# Editing a nanobody against a HEPN domain-containing protein

The starting design was a 119-residue nanobody, modelled against a mostly helical patch of a HEPN domain-containing protein from the Parcubacteria group. All structures and binding effects here were computed, not observed.

Target: MTRDKVIGFWTESSEEDLRVANGLFKLKHYPQSLFFCHLSLEKLLKGLIVKHTKENPPFSHDLEKLAILTGFEMKKGDVNILNEISSFNIAGRYGDEKFEFYKKFNKKAVSLKYLNLTKELTLWLKKESQKK

Starting nanobody: QVQLAETGGGLVQPGGARTLSCAASESISGFNLLGWYRQAPGKPRELVAEILSETTARYGDSLKGRFTISRDNAANTVNLQMNNLAPEDTALYYCNAVLVLDLEEYDYWGQGTQVTVSS

In silico complex, binder last:
Amino acid sequence: MTRDKVIGFWTESSEEDLRVANGLFKLKHYPQSLFFCHLSLEKLLKGLIVKHTKENPPFSHDLEKLAILTGFEMKKGDVNILNEISSFNIAGRYGDEKFEFYKKFNKKAVSLKYLNLTKELTLWLKKESQKK
Amino acid sequence: QVQLAETGGGLVQPGGARTLSCAASESISGFNLLGWYRQAPGKPRELVAEILSETTARYGDSLKGRFTISRDNAANTVNLQMNNLAPEDTALYYCNAVLVLDLEEYDYWGQGTQVTVSS
């Protein structure tokens, strides 16, 4: 698979996950919406790492680490937001930990806040990518 | 301390219209969720409308497009335009604002304003 096709795969998969996050919020599935906010940004950042560094992205769910590896100049406020969204990752969690996440984050206003911030970050990252 | 004050309630004839207004003691731009709820006697409190973004709102299922929520940043108010009112819309209407800090929700409620639609 060519580099352009790999980048396209990551970015298209990210866009689909953001659509899923938005749909889950509309259906009042708030913790699930938050999980897909994280997944969308993870995939976008991985695609941008491939695009701008020509290296394979690491196996990481840490959005701050992935953002640093893109080489983009991140604002401190955006880094803080990425760290908060990283806490919505449930990959590698089992049984009780996954259920506790769903109980803890069944919070409409939290879900809305980070859905909106994810949309804003996505637009910013795509804009920064086009400047290169 | 955040305070919310509703105005605009009262008695209205069926098919009539009403605008409710919620004044906030703090800037409404600082809240993550702004909305209106209502509670009729003997029923649970239900969502009427909430602002999801600068351009998007969500409405309760039973309202059939008769209600419109908006924000007025200059007046620092959240407004609910209600049209084609029916007796089933009789309720105490509450303004709600939610602040998110440290991934926790902090809810603020007004005292409510009564809307009564004559039967």

Numbering runs sequentially along each chain. The nanobody gathered around target residues K107 to Y114. Its CDR1 (N32, L33) lay against this stretch, CDR2 (E50, L52, R58) extended the contact to target F25, and CDR3 (V98, V100, L103 to E105) reached target F88 and F105. Each variant was made from the template, the best design up to that point.

## N32E+L33I+V100I

Binder N32 touched target K113, L33 touched target K108 and A109, and V100 touched target A109, V110 and K113. When it came to this variant, predicted binding got far worse, and the starting design remained the template. No reliable pose emerged, so the cause could not be traced to one edit.

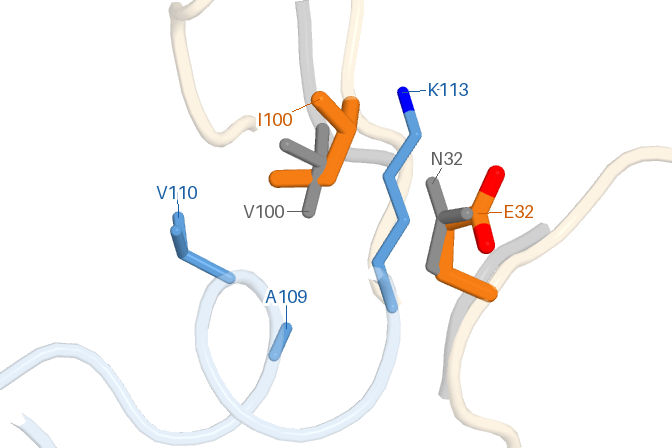
V100I and N32E, overlaid on the template's pose, are shown by target A109, V110 and K113, with old side chains gray, new ones orange and target residues blue. Dashes in these pictures mark polar contacts in a single prediction; a bond that most other predictions lack is treated as absent in the text.

## E50D+V98T+V100Y

Binder E50 formed a salt bridge with target K108, while V98 and V100 both rested on target A109. These edits greatly loosened the modelled grip, leaving the pose uncertain. Aspartate's shorter reach, threonine's polarity or tyrosine's bulk could each have contributed.

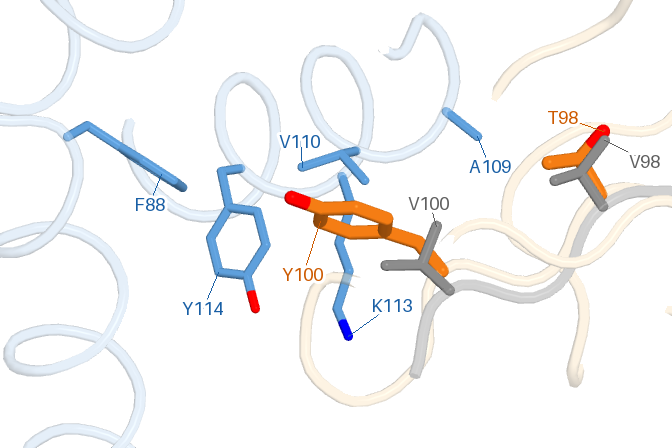
V100Y and V98T are overlaid on the template's pose near target F88, A109, V110 and K113.

## V98I+V100I+E105W

Beside the two valines on target A109, binder E105 hydrogen-bonded to the target backbone at K108, A109 and V110. The complex was predicted to bind far less tightly than the template's, with no dependable pose. Tryptophan cannot accept hydrogen bonds as a carboxylate does, which may have mattered.

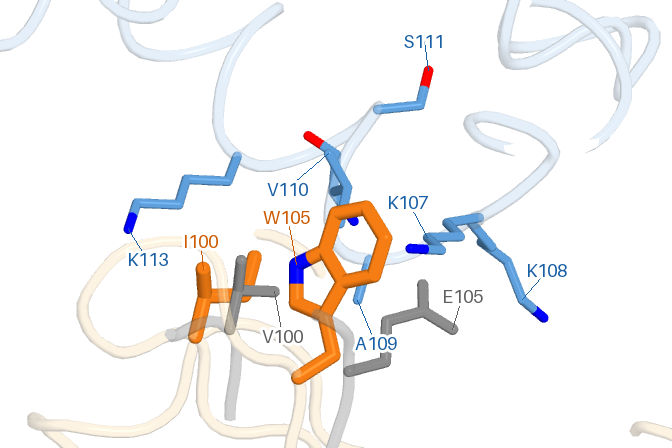
E105W and V100I are overlaid on the template's pose beside target K107 to S111.

## I51M+L52R+L103Y

Binder I51 grazed target L112. L52 lay against target F25 and L112, and L103 against target F88, F105 and Y114. Expected binding was much weaker than the template's, and placement was uncertain. Added charge or bulk may have disturbed these two hydrophobic contacts.

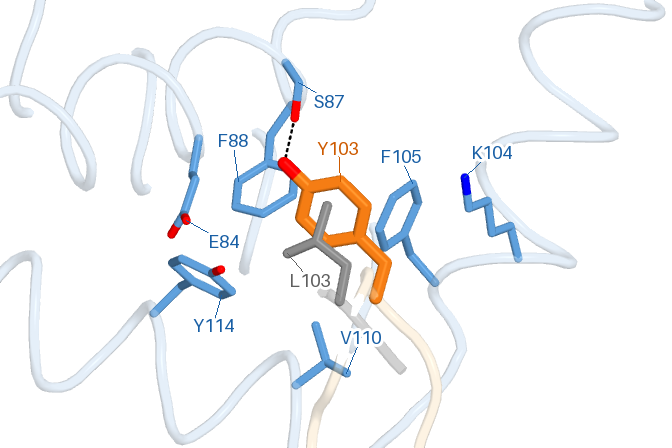
L103Y is shown among target F88, F105, V110 and Y114.

## L33N+E50D+V100I

Binder L33 and E50 both met target K108, and V100 covered target A109, V110 and K113. The edits produced far weaker predicted binding, without a trustworthy pose. Lost nonpolar surface or a stretched salt bridge might explain it, though V100I had also recurred in poorly scoring variants.

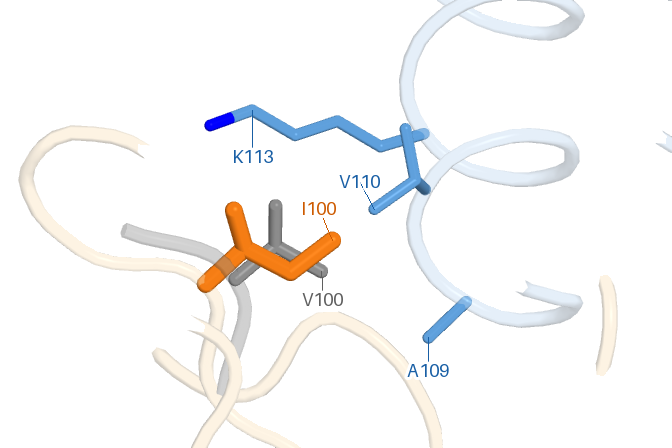
V100I is overlaid on the template's pose against target A109, V110 and K113.

## L52E+V100K+L103I

All three original residues made nonpolar contacts: L52 with target F25 and L112, V100 with target A109, V110 and K113, and L103 with the target's aromatic cluster. Here, predicted binding got far worse, and no pose was convincing. Burying two charges, including a lysine near target K113, was plausibly costly.

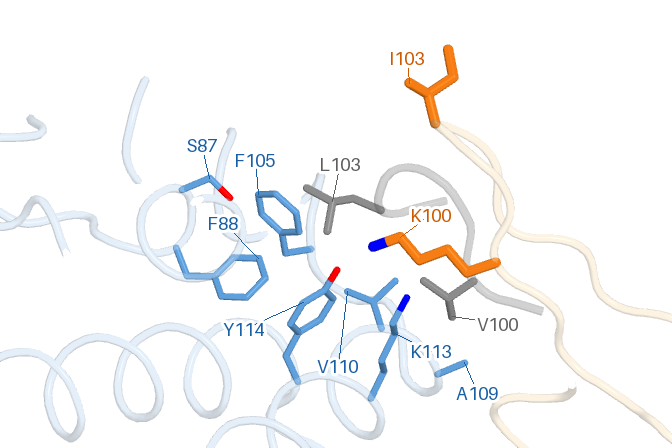
L103I and V100K are overlaid on the template's pose near target F88, F105, K113 and Y114.

## L33A+L52R+V100P

Binder L33 and V100 shared target A109, and L52 leaned on target L112 and F25. The changes sharply loosened the computed grip and left the complex ill-defined. Alanine offers less packing surface, arginine adds charge and proline restricts the backbone, so several causes were possible.

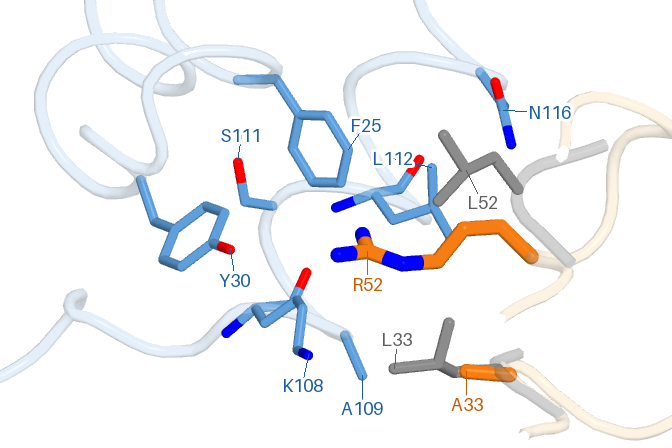
L52R and L33A are overlaid on the template's pose near target F25, K108, A109 and L112.

## L52W+V98F+E105I

Binder L52 contacted target F25 and L112, V98 contacted target A109, and E105 held the neighbouring target backbone. This complex was predicted to bind much less tightly, with no credible pose. Isoleucine could not replace the glutamate's hydrogen bonds, and the aromatic rings may have crowded the interface.

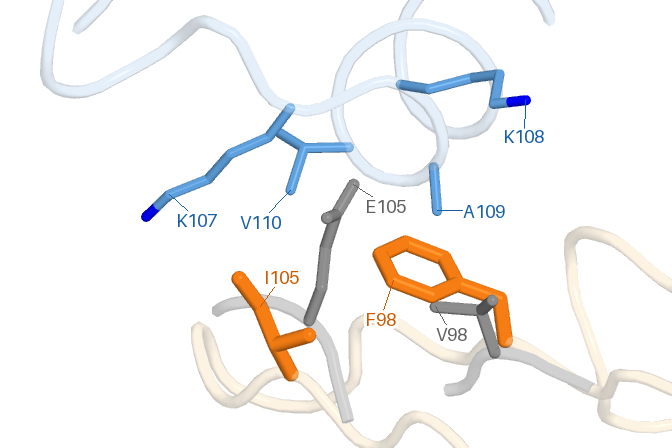
E105I and V98F are overlaid on the template's pose beside target K107 to V110.

## E50K+R58G+L103S

Binder E50 paired with target K108. R58 lay near that same lysine, touched target F25 and hydrogen-bonded to target Y30, while L103 met the aromatic cluster. Expected binding was far weaker, and the pose was unresolved. E50K would turn attraction into repulsion, although the other edits also removed contact surface.

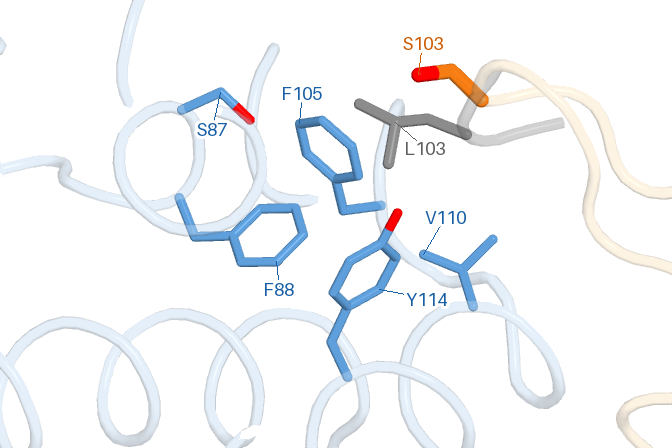
L103S is overlaid on the template's pose among target F88, F105 and Y114.

## N32L+L33W+E104S

Binder N32 touched target K113, L33 touched target K108 and A109, and E104 formed a salt bridge with target K107. The result was much weaker predicted binding and no reliable placement. Tryptophan's size or the missing charge pair may have been responsible.

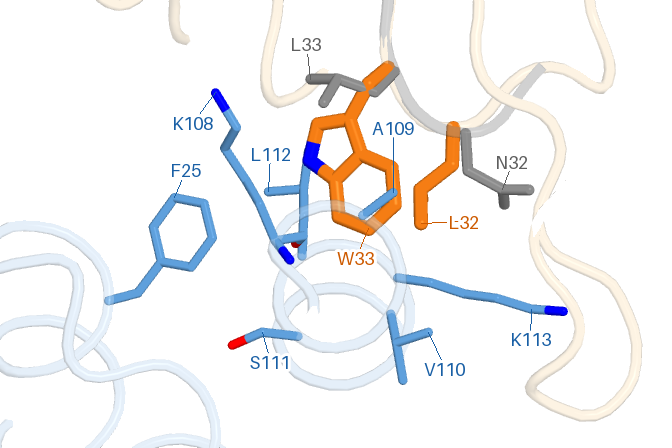
L33W and N32L are overlaid on the template's pose near target K108, A109, L112 and K113.

## N32E+S53G+T56E

Binder N32 rested against target K113, whereas CDR2's S53 and T56 had no lasting target contacts. For this combination, predicted binding got better, and the variant became the template.

E32 touched target A109 as well as K113, G53 brushed target L112, and E56 stayed clear. L52 lost its contact with target F25 and its backbone hydrogen bond to target N116, and R58 lost its bond to target Y30. Extra negative charge may have suited this lysine-rich patch, but no new salt bridge appeared, and the contacts alone did not explain the gain.

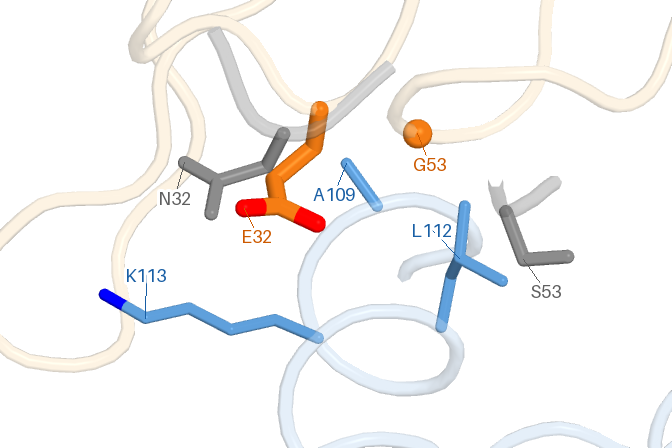
N32E and S53G are shown near target A109, L112 and K113.

## L33I+R58N+D102N

Binder L33 lay against target K108 and A109, R58 now only skimmed target K26, and D102 made no persistent contact. These edits tightened the modelled grip, and all three were carried into the new template.

I33 kept both contacts, while N58 and N102 stayed off the target. L52 regained target F25, and E32 left target A109. Removing arginine near target lysines may have eased repulsion, though no edit was isolated. With N32E and L33I both accommodated, V100I became the likeliest suspect in the first variant, albeit in a different background.

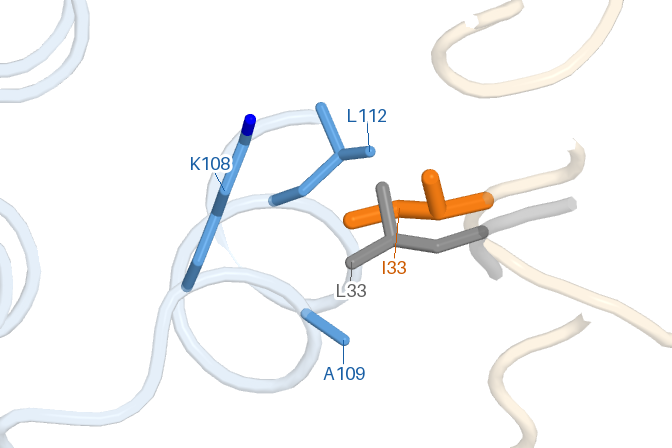
L33I is shown beside target K108, A109 and L112.

## E32G+I33P+L103I

Binder E32 touched target K113, I33 touched target K108 and A109, and L103 touched target F88, F105 and Y114. The complex was predicted to bind far less tightly than the template's, so the edits were dropped.

G32 only grazed target L112, and P33 traded target K108 for L112. I103 made a backbone hydrogen bond to target K107 but kept only F105 of the three aromatics. L52 also lost target F25. Isoleucine's earlier branching probably fitted the cluster less well, and glycine and proline may have reshaped CDR1.

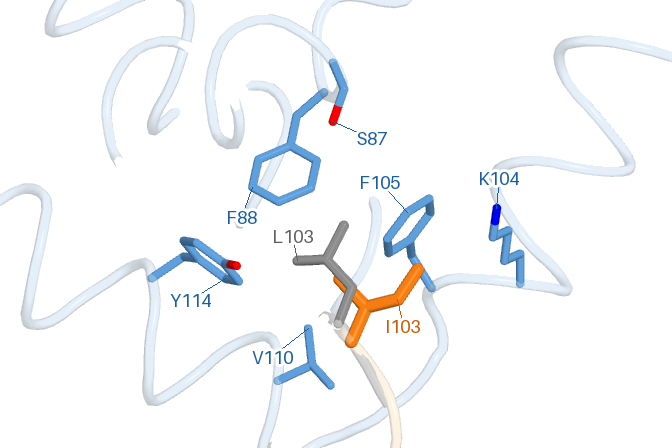
L103I is shown among target F88, F105, V110 and Y114.

## S29T+G30K+V98M

Binder S29 and G30 in CDR1 made no stable contacts, and V98 rested on target A109. Expected binding was about on par with the template's, which was retained. T29 and K30 remained away from the target, while M98 kept the A109 contact, suggesting room for a flexible nonpolar chain.

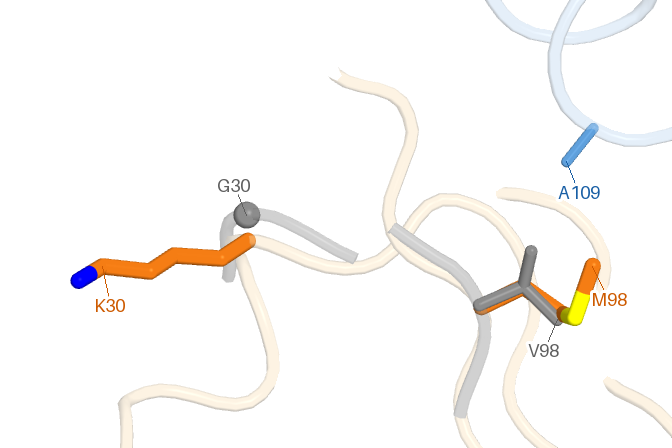
V98M and G30K are shown with target A109.

## G30K+A57L+V98M

Binder G30 and A57 sat away from the target, and V98 touched target A109. The edits left predicted binding essentially unaltered and were not kept. M98 again met A109, and K30 and L57 made no lasting contacts. I33 gained target L112 while L52 lost target F25, changes that may have offset each other.

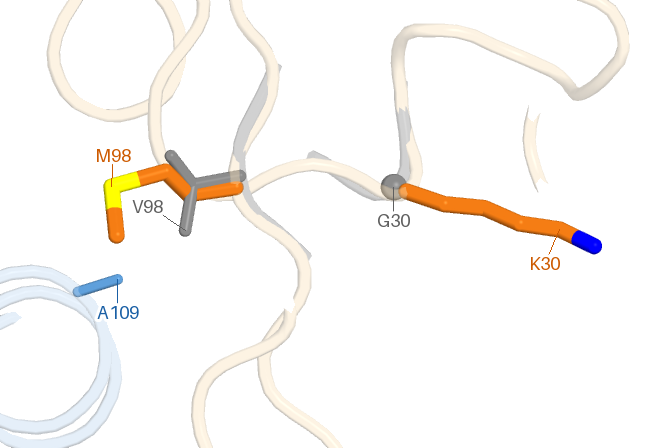
V98M and G30K are shown in this variant, with target A109.

## A57I+L103G+E104D

Binder A57 was clear of the target, L103 occupied the aromatic cluster, and E104 paired with target K107. Predicted binding got worse, and the template stood.

I57 remained clear, G103 only brushed target K104 and V110, and D104 grazed target K107 and V110 without a salt bridge. V100 also lost a backbone hydrogen bond to target K113. Lost packing and aspartate's shorter reach were both plausible causes. Because deleting the leucine's side chain cost less than E32G+I33P+L103I had, the CDR1 edits probably shared in that earlier drop.

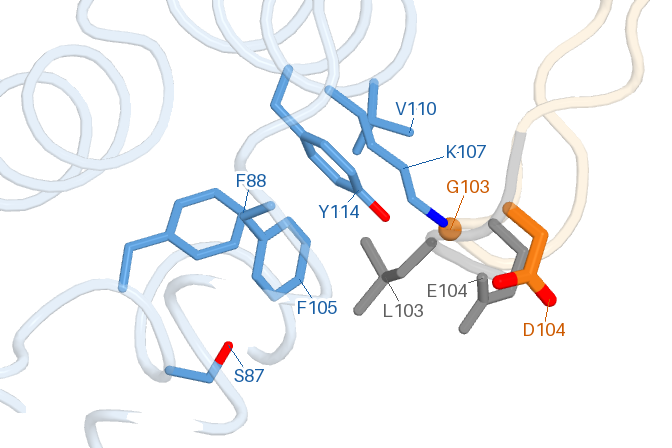
L103G and E104D are shown near target F88, F105, K107 and Y114.

## The final design and what the target wants

The best design carried N32E+L33I+S53G+T56E+R58N+D102N. Its predicted binding was far better than the starting design's, and its interface was modelled with confidence.

Final nanobody: QVQLAETGGGLVQPGGARTLSCAASESISGFEILGWYRQAPGKPRELVAEILGETEANYGDSLKGRFTISRDNAANTVNLQMNNLAPEDTALYYCNAVLVLNLEEYDYWGQGTQVTVSS

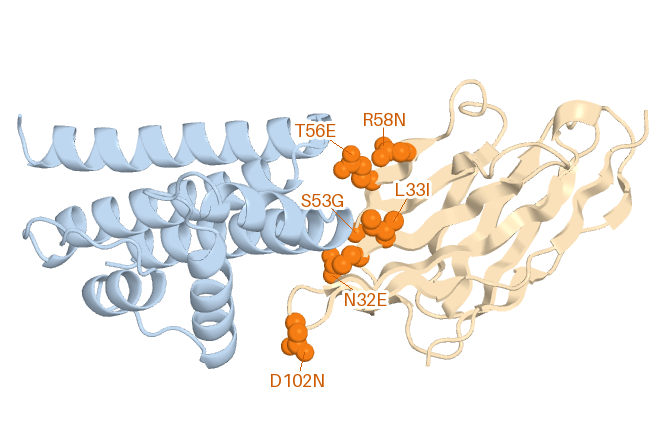
The whole final complex is shown with the target pale blue, the binder pale orange and side chains that differ from the start as orange spheres.

Since edits always came in threes, preferences at single positions remain inferences. The predictions favored glutamates at binder positions 50 and 104, long enough to pair with target K108 and K107, and at 105, to accept hydrogen bonds from the target backbone. Glutamate also suited position 32, beside target K113.

Around these, the predictions favored moderately sized aliphatic side chains: L103 against target F88, F105 and Y114, L52 against target F25 and L112, and V100 against target A109, V110 and K113. Target A109 also accepted isoleucine or leucine at binder position 33, and valine or methionine at 98.

The models argued against shortening or removing the interface glutamates, placing charges or large rings at the aliphatic positions, and replacing V100, even with isoleucine. Binder positions 29, 30 and 57, away from the interface, appeared tolerant but offered no predicted gain.